The starting design is a 67-residue minibinder whose two helices lie against a mostly helical surface of a Staphylococcus PadR N-terminal domain-containing transcription regulator.

Target: MFMPHQQDGFDRMFDAHQRRDRFFKKGNLQFLILRLLMDSPKHGYQIIKDLEAQFKGFYSPSPGSVYPILQMLEDREFVSTSKEGKKKVYTITDEGIEFLKEQPHYDEYAKRMGQFKEMDTEKLTELRSSLQSLFRSFMLAGQHAMKDEKQLADFEQFIQDTAKQLESFKEKKDDEK

Starting binder: SSEEKEKRKKLFKEALKLFEAILDIVEDALKKSIGGDDDSVAIEFIEAFFDSLEEDFKEEVEELMNQ

Computed backbone of the complex, before any changes:
Amino acid sequence: MFMPHQQDGFDRMFDAHQRRDRFFKKGNLQFLILRLLMDSPKHGYQIIKDLEAQFKGFYSPSPGSVYPILQMLEDREFVSTSKEGKKKVYTITDEGIEFLKEQPHYDEYAKRMGQFKEMDTEKLTELRSSLQSLFRSFMLAGQHAMKDEKQLADFEQFIQDTAKQLESFKEKKDDEK
Amino acid sequence: SSEEKEKRKKLFKEALKLFEAILDIVEDALKKSIGGDDDSVAIEFIEAFFDSLEEDFKEEVEELMNQ
């Protein structure tokens, strides 16, 4: 169940892992993991599944994000490991529990997770559908443009022009802060 | 042909980069509209939402580049 860590074929996956690490700063993800282990000992795969389920599929952490943190937690003695068949079982230690409880905003963690459950996911689902539809329409236009050299050049120019317009939007947003 | 496959890969990589920029702008606008800096839980959720979208789009581009 280990994450593939190959350079060329997984540059895309590696980039996705870095964005997920940005969302959950390394400290935040380790606390989520420790919180899950407060409930019960788990395999690494179970931890990944539990994180995904807790966010209702909106966040799907990769093995490449989770297993290095588990190794770090084990090295710091915040979790211990044992074997169940061929797989490691991770168990939070007393030191891990104390580390988790001493964090700023520990008491707010349950509230934060409750707020995820109360967010209006219907509007976010509609936004997801709209962006997916726009993406697919854009890619289909690219495929169609491949059939004709003039259309391909026009589409490439459209991409460049749109990128310039997006940079202008970013500048206006910064000024309006 | 091999040349056409390379043109396809280049085109769709460029298109993906543009879409990543679009997602960044939409993400920033959504963060601003929901509560600004002090609502860290909503911000973290929005960031995860857009990361999930980007991963889905990267997978679709991979398929398109390999047709």

The binder's first helix lays L11, L18 and F19 along a nonpolar stretch that includes target F135, F138 and F155. Its second reaches target F23, F116 and R128. Nothing here was tested in a lab: all structures and binding effects are computed. Each design alters the template, the best binder so far.

## Design 1

What happens when I25->V, E44->K and D56->E are made together? The modelled interaction gets stronger, and this becomes the template. On the second helix, D56 pairs with target R128; the longer E56 also reaches target R136 and hydrogen-bonds to Q132. V25 keeps target L166 and adds K170, while K44 only grazes target F23, where E44 rested. Glutamate's reach plausibly helps, but no swap can be credited alone.

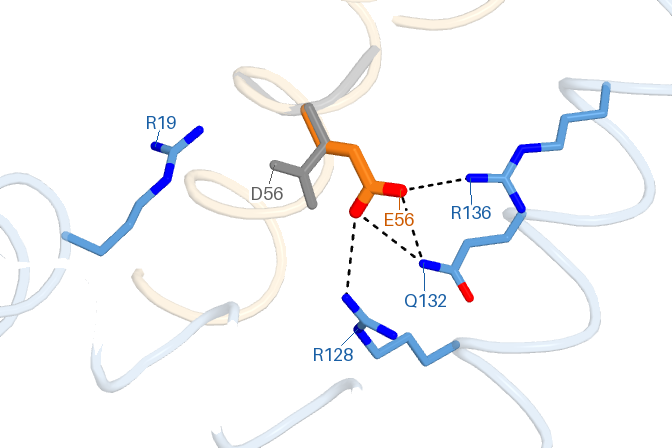
D56->E near target R128, Q132 and R136, with the old side chain gray, the new one orange and target residues blue. In every panel, a dashed line is a polar contact in that particular model; only those that persist from model to model count as bonds in the text.

## Design 2

How does A48->Q fare on the second helix? Predicted binding is about the same, so the template stays. Alanine and glutamine both lean on target F23, and the added polar group finds no new partner.

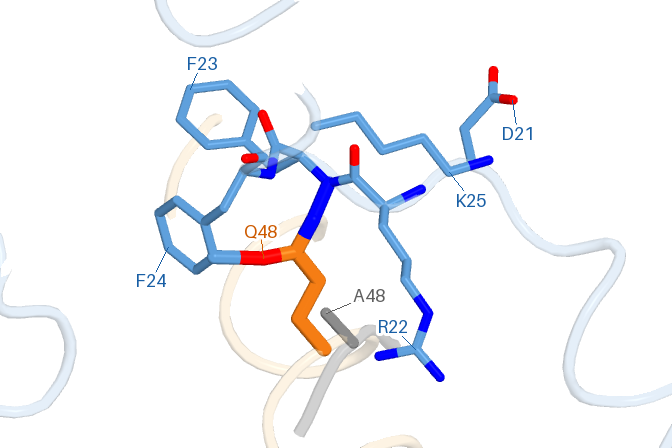
A48->Q beside target R22, F23 and F24.

## Design 3

What does I22->V do on the first helix? Expected affinity hardly moves, and the template stands. I22 only brushes target L166, while V22 sits against it. Either branched, nonpolar side chain seems adequate.

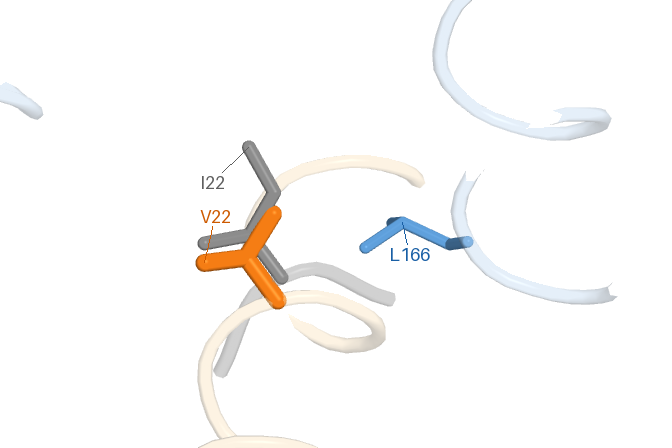
I22->V beside target L166.

## Design 4

What follows from L11->G, F45->M and E60->M? This set is predicted to diminish binding sharply and is dropped. L11 nestles among target G142, M146, L152 and F155, a patch that glycine nearly vacates. M45 keeps target F116 but trades F45's other partners for L32, Q54 and M113. M60 retains target F135 but cannot form E60's salt bridge to R136. The binder also shifts. Glycine, which lacks a side chain and destabilizes helices, is a reasonable but unproven suspect.

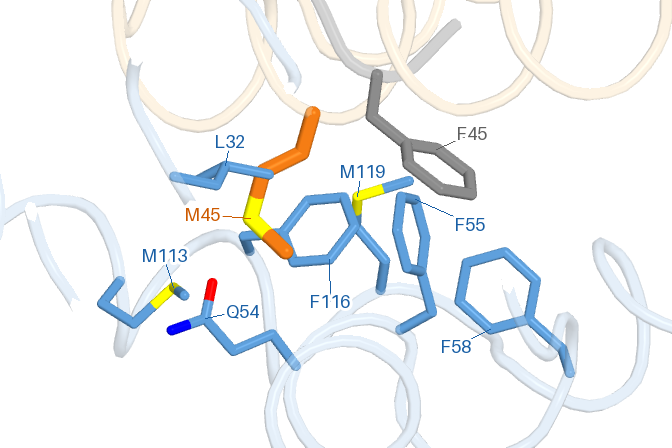
F45->M among target L32, Q54, M113 and F116.

## Design 5

How do A42->P, F45->R and E59->A affect the second helix's hold? The modelled interaction is about as strong, and the template remains. P42 gives up alanine's contact with target F116, and A59 loses a faint touch on target R19. R45 keeps target F116 and M119 but loses F23, F58 and L124. The binder resettles, bringing its V25 to target F169 and its F49 to L127, which may compensate.

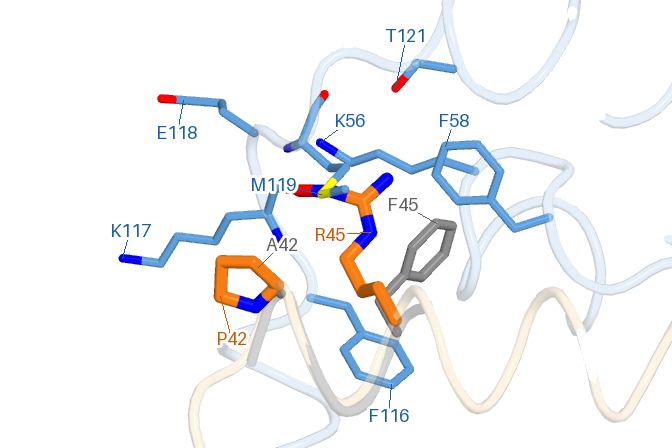
F45->R and A42->P near target F58, F116 and M119.

## Design 6

What comes of L30->H on the first helix? It gives a much poorer predicted binder and is discarded. L30 only skims target L124 and L127, and H30 has no stable partner. The binder shifts, with L11, F12 and A15 each losing some contact. Polar histidine may fit badly beside these leucines, though such light original contacts don't explain so large a drop.

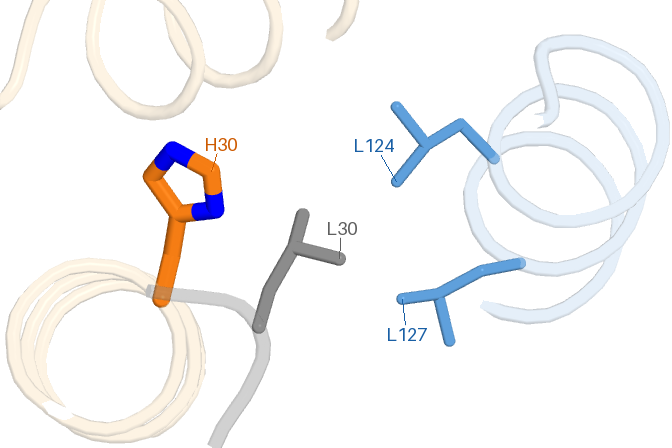
L30->H near target L124 and L127.

## Design 7

What is the effect of E56->A? The swap is expected to reduce affinity, so E56 stays. Alanine loses the salt bridges to target R128 and R136 and the hydrogen bond to Q132, merely grazing target M13. Because this swap stands alone, it suggests that the acid matters at this positively charged patch.

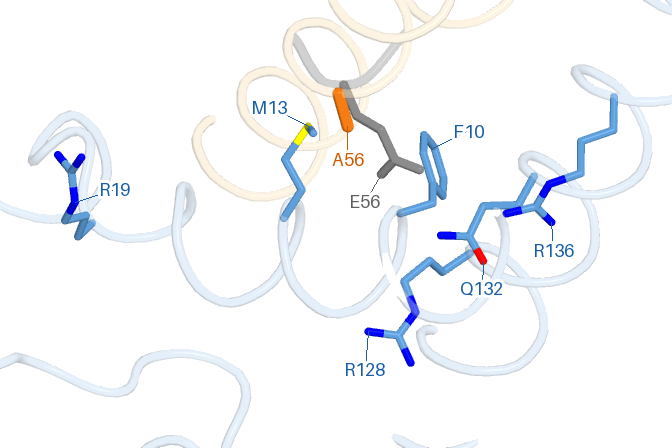
E56->A near target R128, Q132 and R136.

## Design 8

Where do E14->I, A15->S and S40->D lead? The modelled interaction gets weaker, and none is kept. I14 removes a like-charge clash with target E156 and meets F10 and I159, while D40, in the loop, gains a salt bridge to target R112. Both look favorable. S15, however, brings a hydroxyl to nonpolar target F138 and M139, where alanine sat. That mismatch could be the cost, but the binder also moves and the swaps cannot be separated.

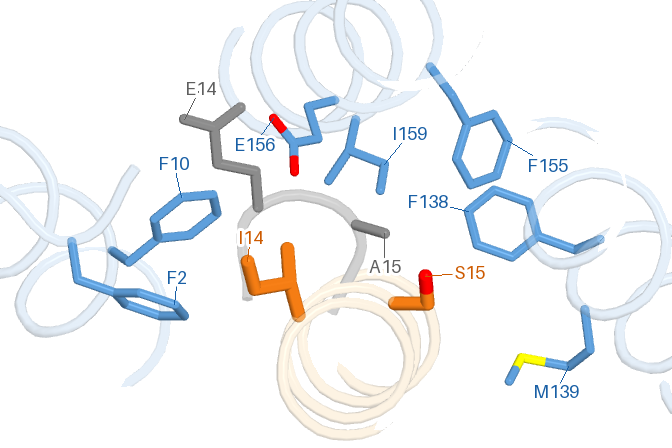
A15->S and E14->I near target F138, M139, E156 and I159.

## Design 9

What do F19->L, K44->S and E55->V do together? They are predicted to diminish binding, leaving the template in place. L19 keeps target F135 and F138 but misses L134, which the larger ring reaches. S44 loses light contacts with target F23 and N28, and V55 forfeits a salt bridge to target R22. The binder shifts, and any of these losses could contribute.

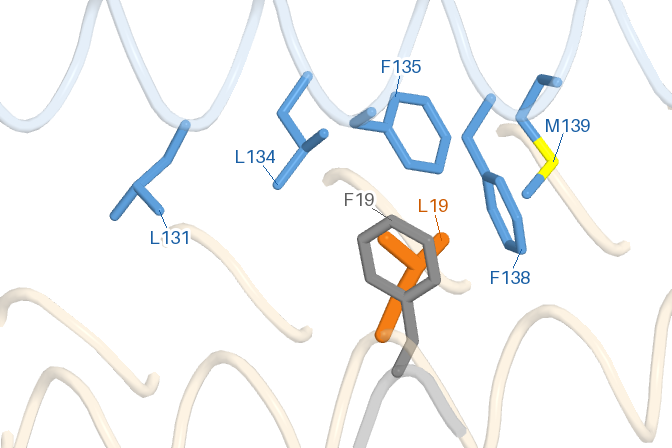
F19->L beside target L134, F135 and F138.

## Design 10

How does A15->I play out on the first helix? It is expected to enhance affinity and is carried into the template. Isoleucine keeps alanine's partners, target F138 and M139, and adds F135 and F155. It probably fills nonpolar space that alanine leaves open, outweighing the contacts that binder V61 and L64 lose with target F135 and M139, respectively.

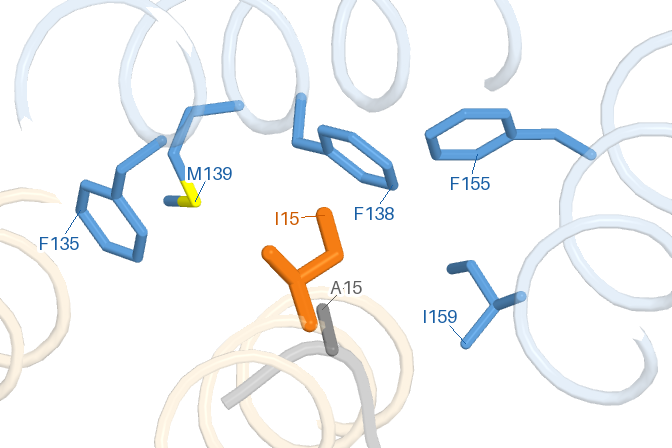
A15->I among target F135, F138, M139 and F155.

## Design 11

What results from E20->I, A42->E and A48->Q? Predicted affinity is essentially level, so none is adopted. I20 meets target F14, where E20 had no lasting partner. Position 42 moves from target F116 to R112, and position 48 from target F23 to K25. Binder D37 loses its salt bridge to target R112, so gains and losses may cancel.

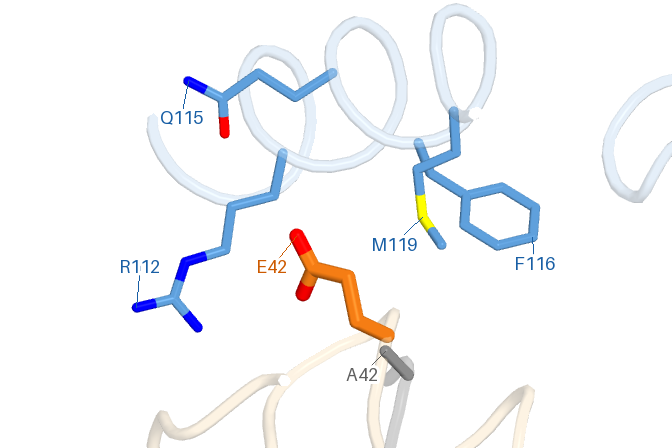
A42->E near target R112 and F116.

## Design 12

What about A42->E and A48->Q with V61->L? This is a comparable predicted binder, and the template holds. E42 leaves target F116 and just brushes Q115, while Q48 only skims target R22, F23 and F24. L61 rests on target M139 as valine does, so its extra bulk brings no new partner.

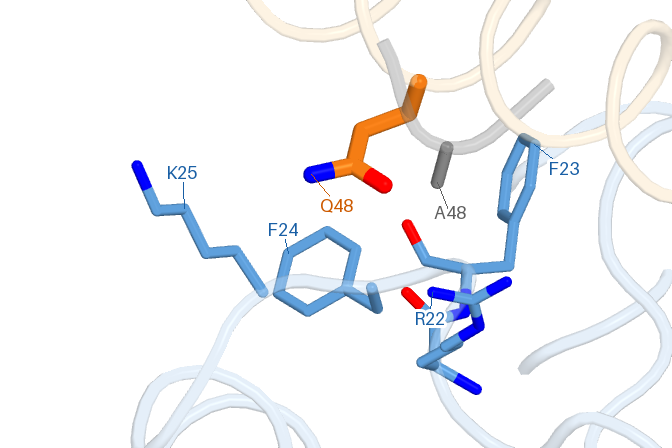
A48->Q near target R22, F23 and F24.

## Design 13

What does I34->V change at the end of the first helix? The modelled interaction is about unchanged, and I34 stays. The shorter valine no longer reaches target M119, suggesting that this contact contributes little.

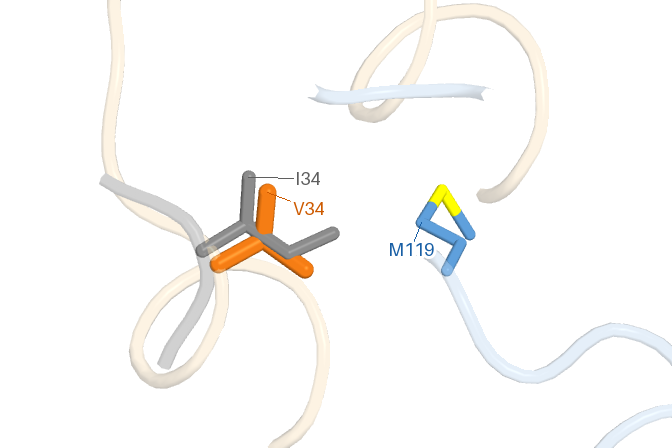
I34->V near target M119.

## Design 14

How does A48->Q alone behave with I15 present? Expected affinity stays about level, and alanine is retained. Glutamine contacts target F14 in place of F23. Its partners vary between designs, which suggests it has no particular niche.

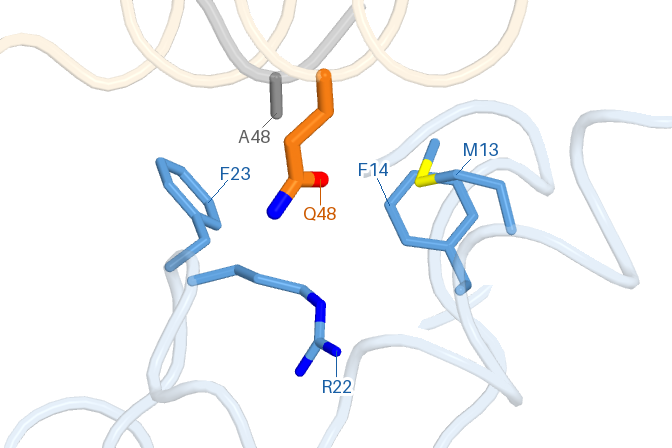
A48->Q near target F14 and F23.

## Design 15

What does A21->E bring to the first helix? Predicted binding barely changes, so the template is kept. A21 lightly touches target L166. E21 forms a salt bridge with target K170 but also lies near the negative E167, and attraction and repulsion may offset each other.

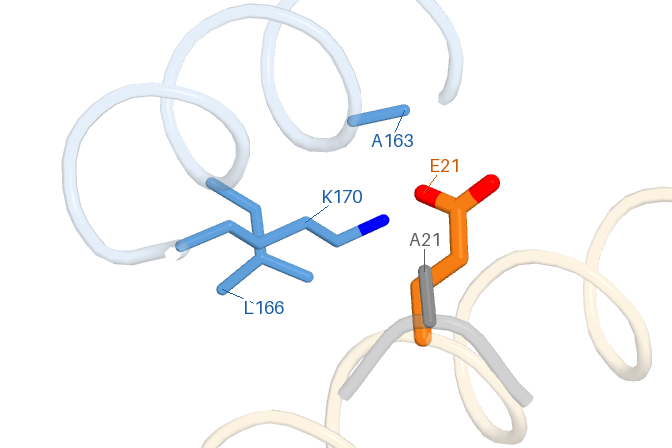
A21->E near target L166 and K170.

## Design 16

How does L11->I turn out? The modelled interaction is much the same, and leucine remains. Isoleucine loses target G142 but keeps M146, L152 and F155, so this patch appears to accept either shape.

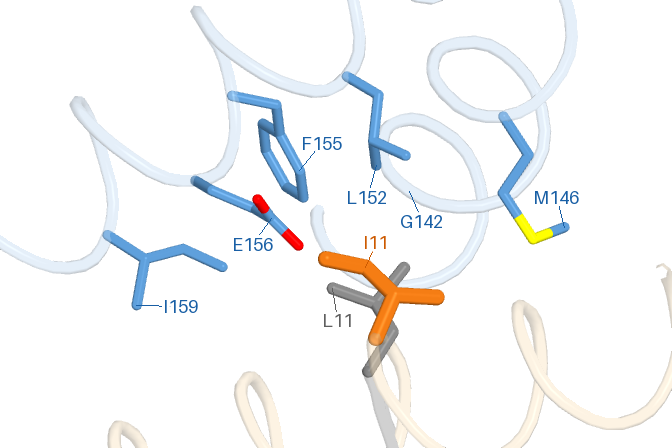
L11->I among target G142, M146, L152 and F155.

## What the predictions favor

The best predicted binder is design 10, which carries I25->V, E44->K, D56->E and A15->I and has a confidently modelled interface.

Final binder: SSEEKEKRKKLFKEILKLFEAILDVVEDALKKSIGGDDDSVAIKFIEAFFDSLEEEFKEEVEELMNQ

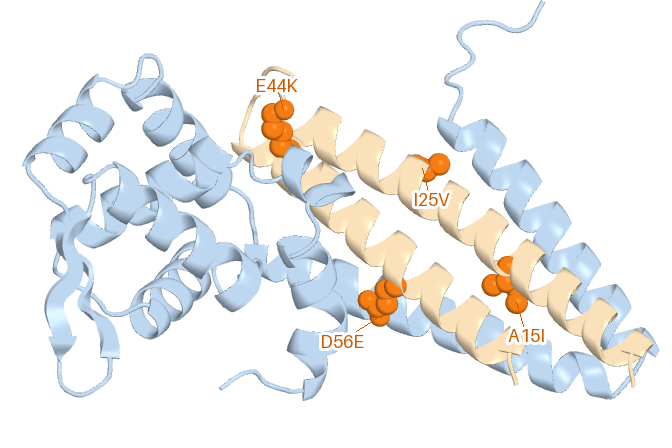
The final complex, with the target pale blue, the binder pale orange and side chains that differ from the start as orange spheres.

The predictions favor a nonpolar face on the binder's first helix: leucine or isoleucine at 11, isoleucine over alanine at 15, and probably phenylalanine at 19, covering the target's surface around F135, F138, M139 and F155. On the second helix, they favor glutamate at 56, facing target R128 and Q132. Binder L18, F49, L53 and F57 also sit in the interface but were never varied. Positions 22, 34 and 48 tolerate the swaps tried, and an added salt bridge at 21 brings no predicted gain.

The clearest things to avoid are histidine in place of L30 and alanine at 56. Glycine at 11, serine at 15 and leucine at 19 also warrant caution, though each appears only alongside other swaps.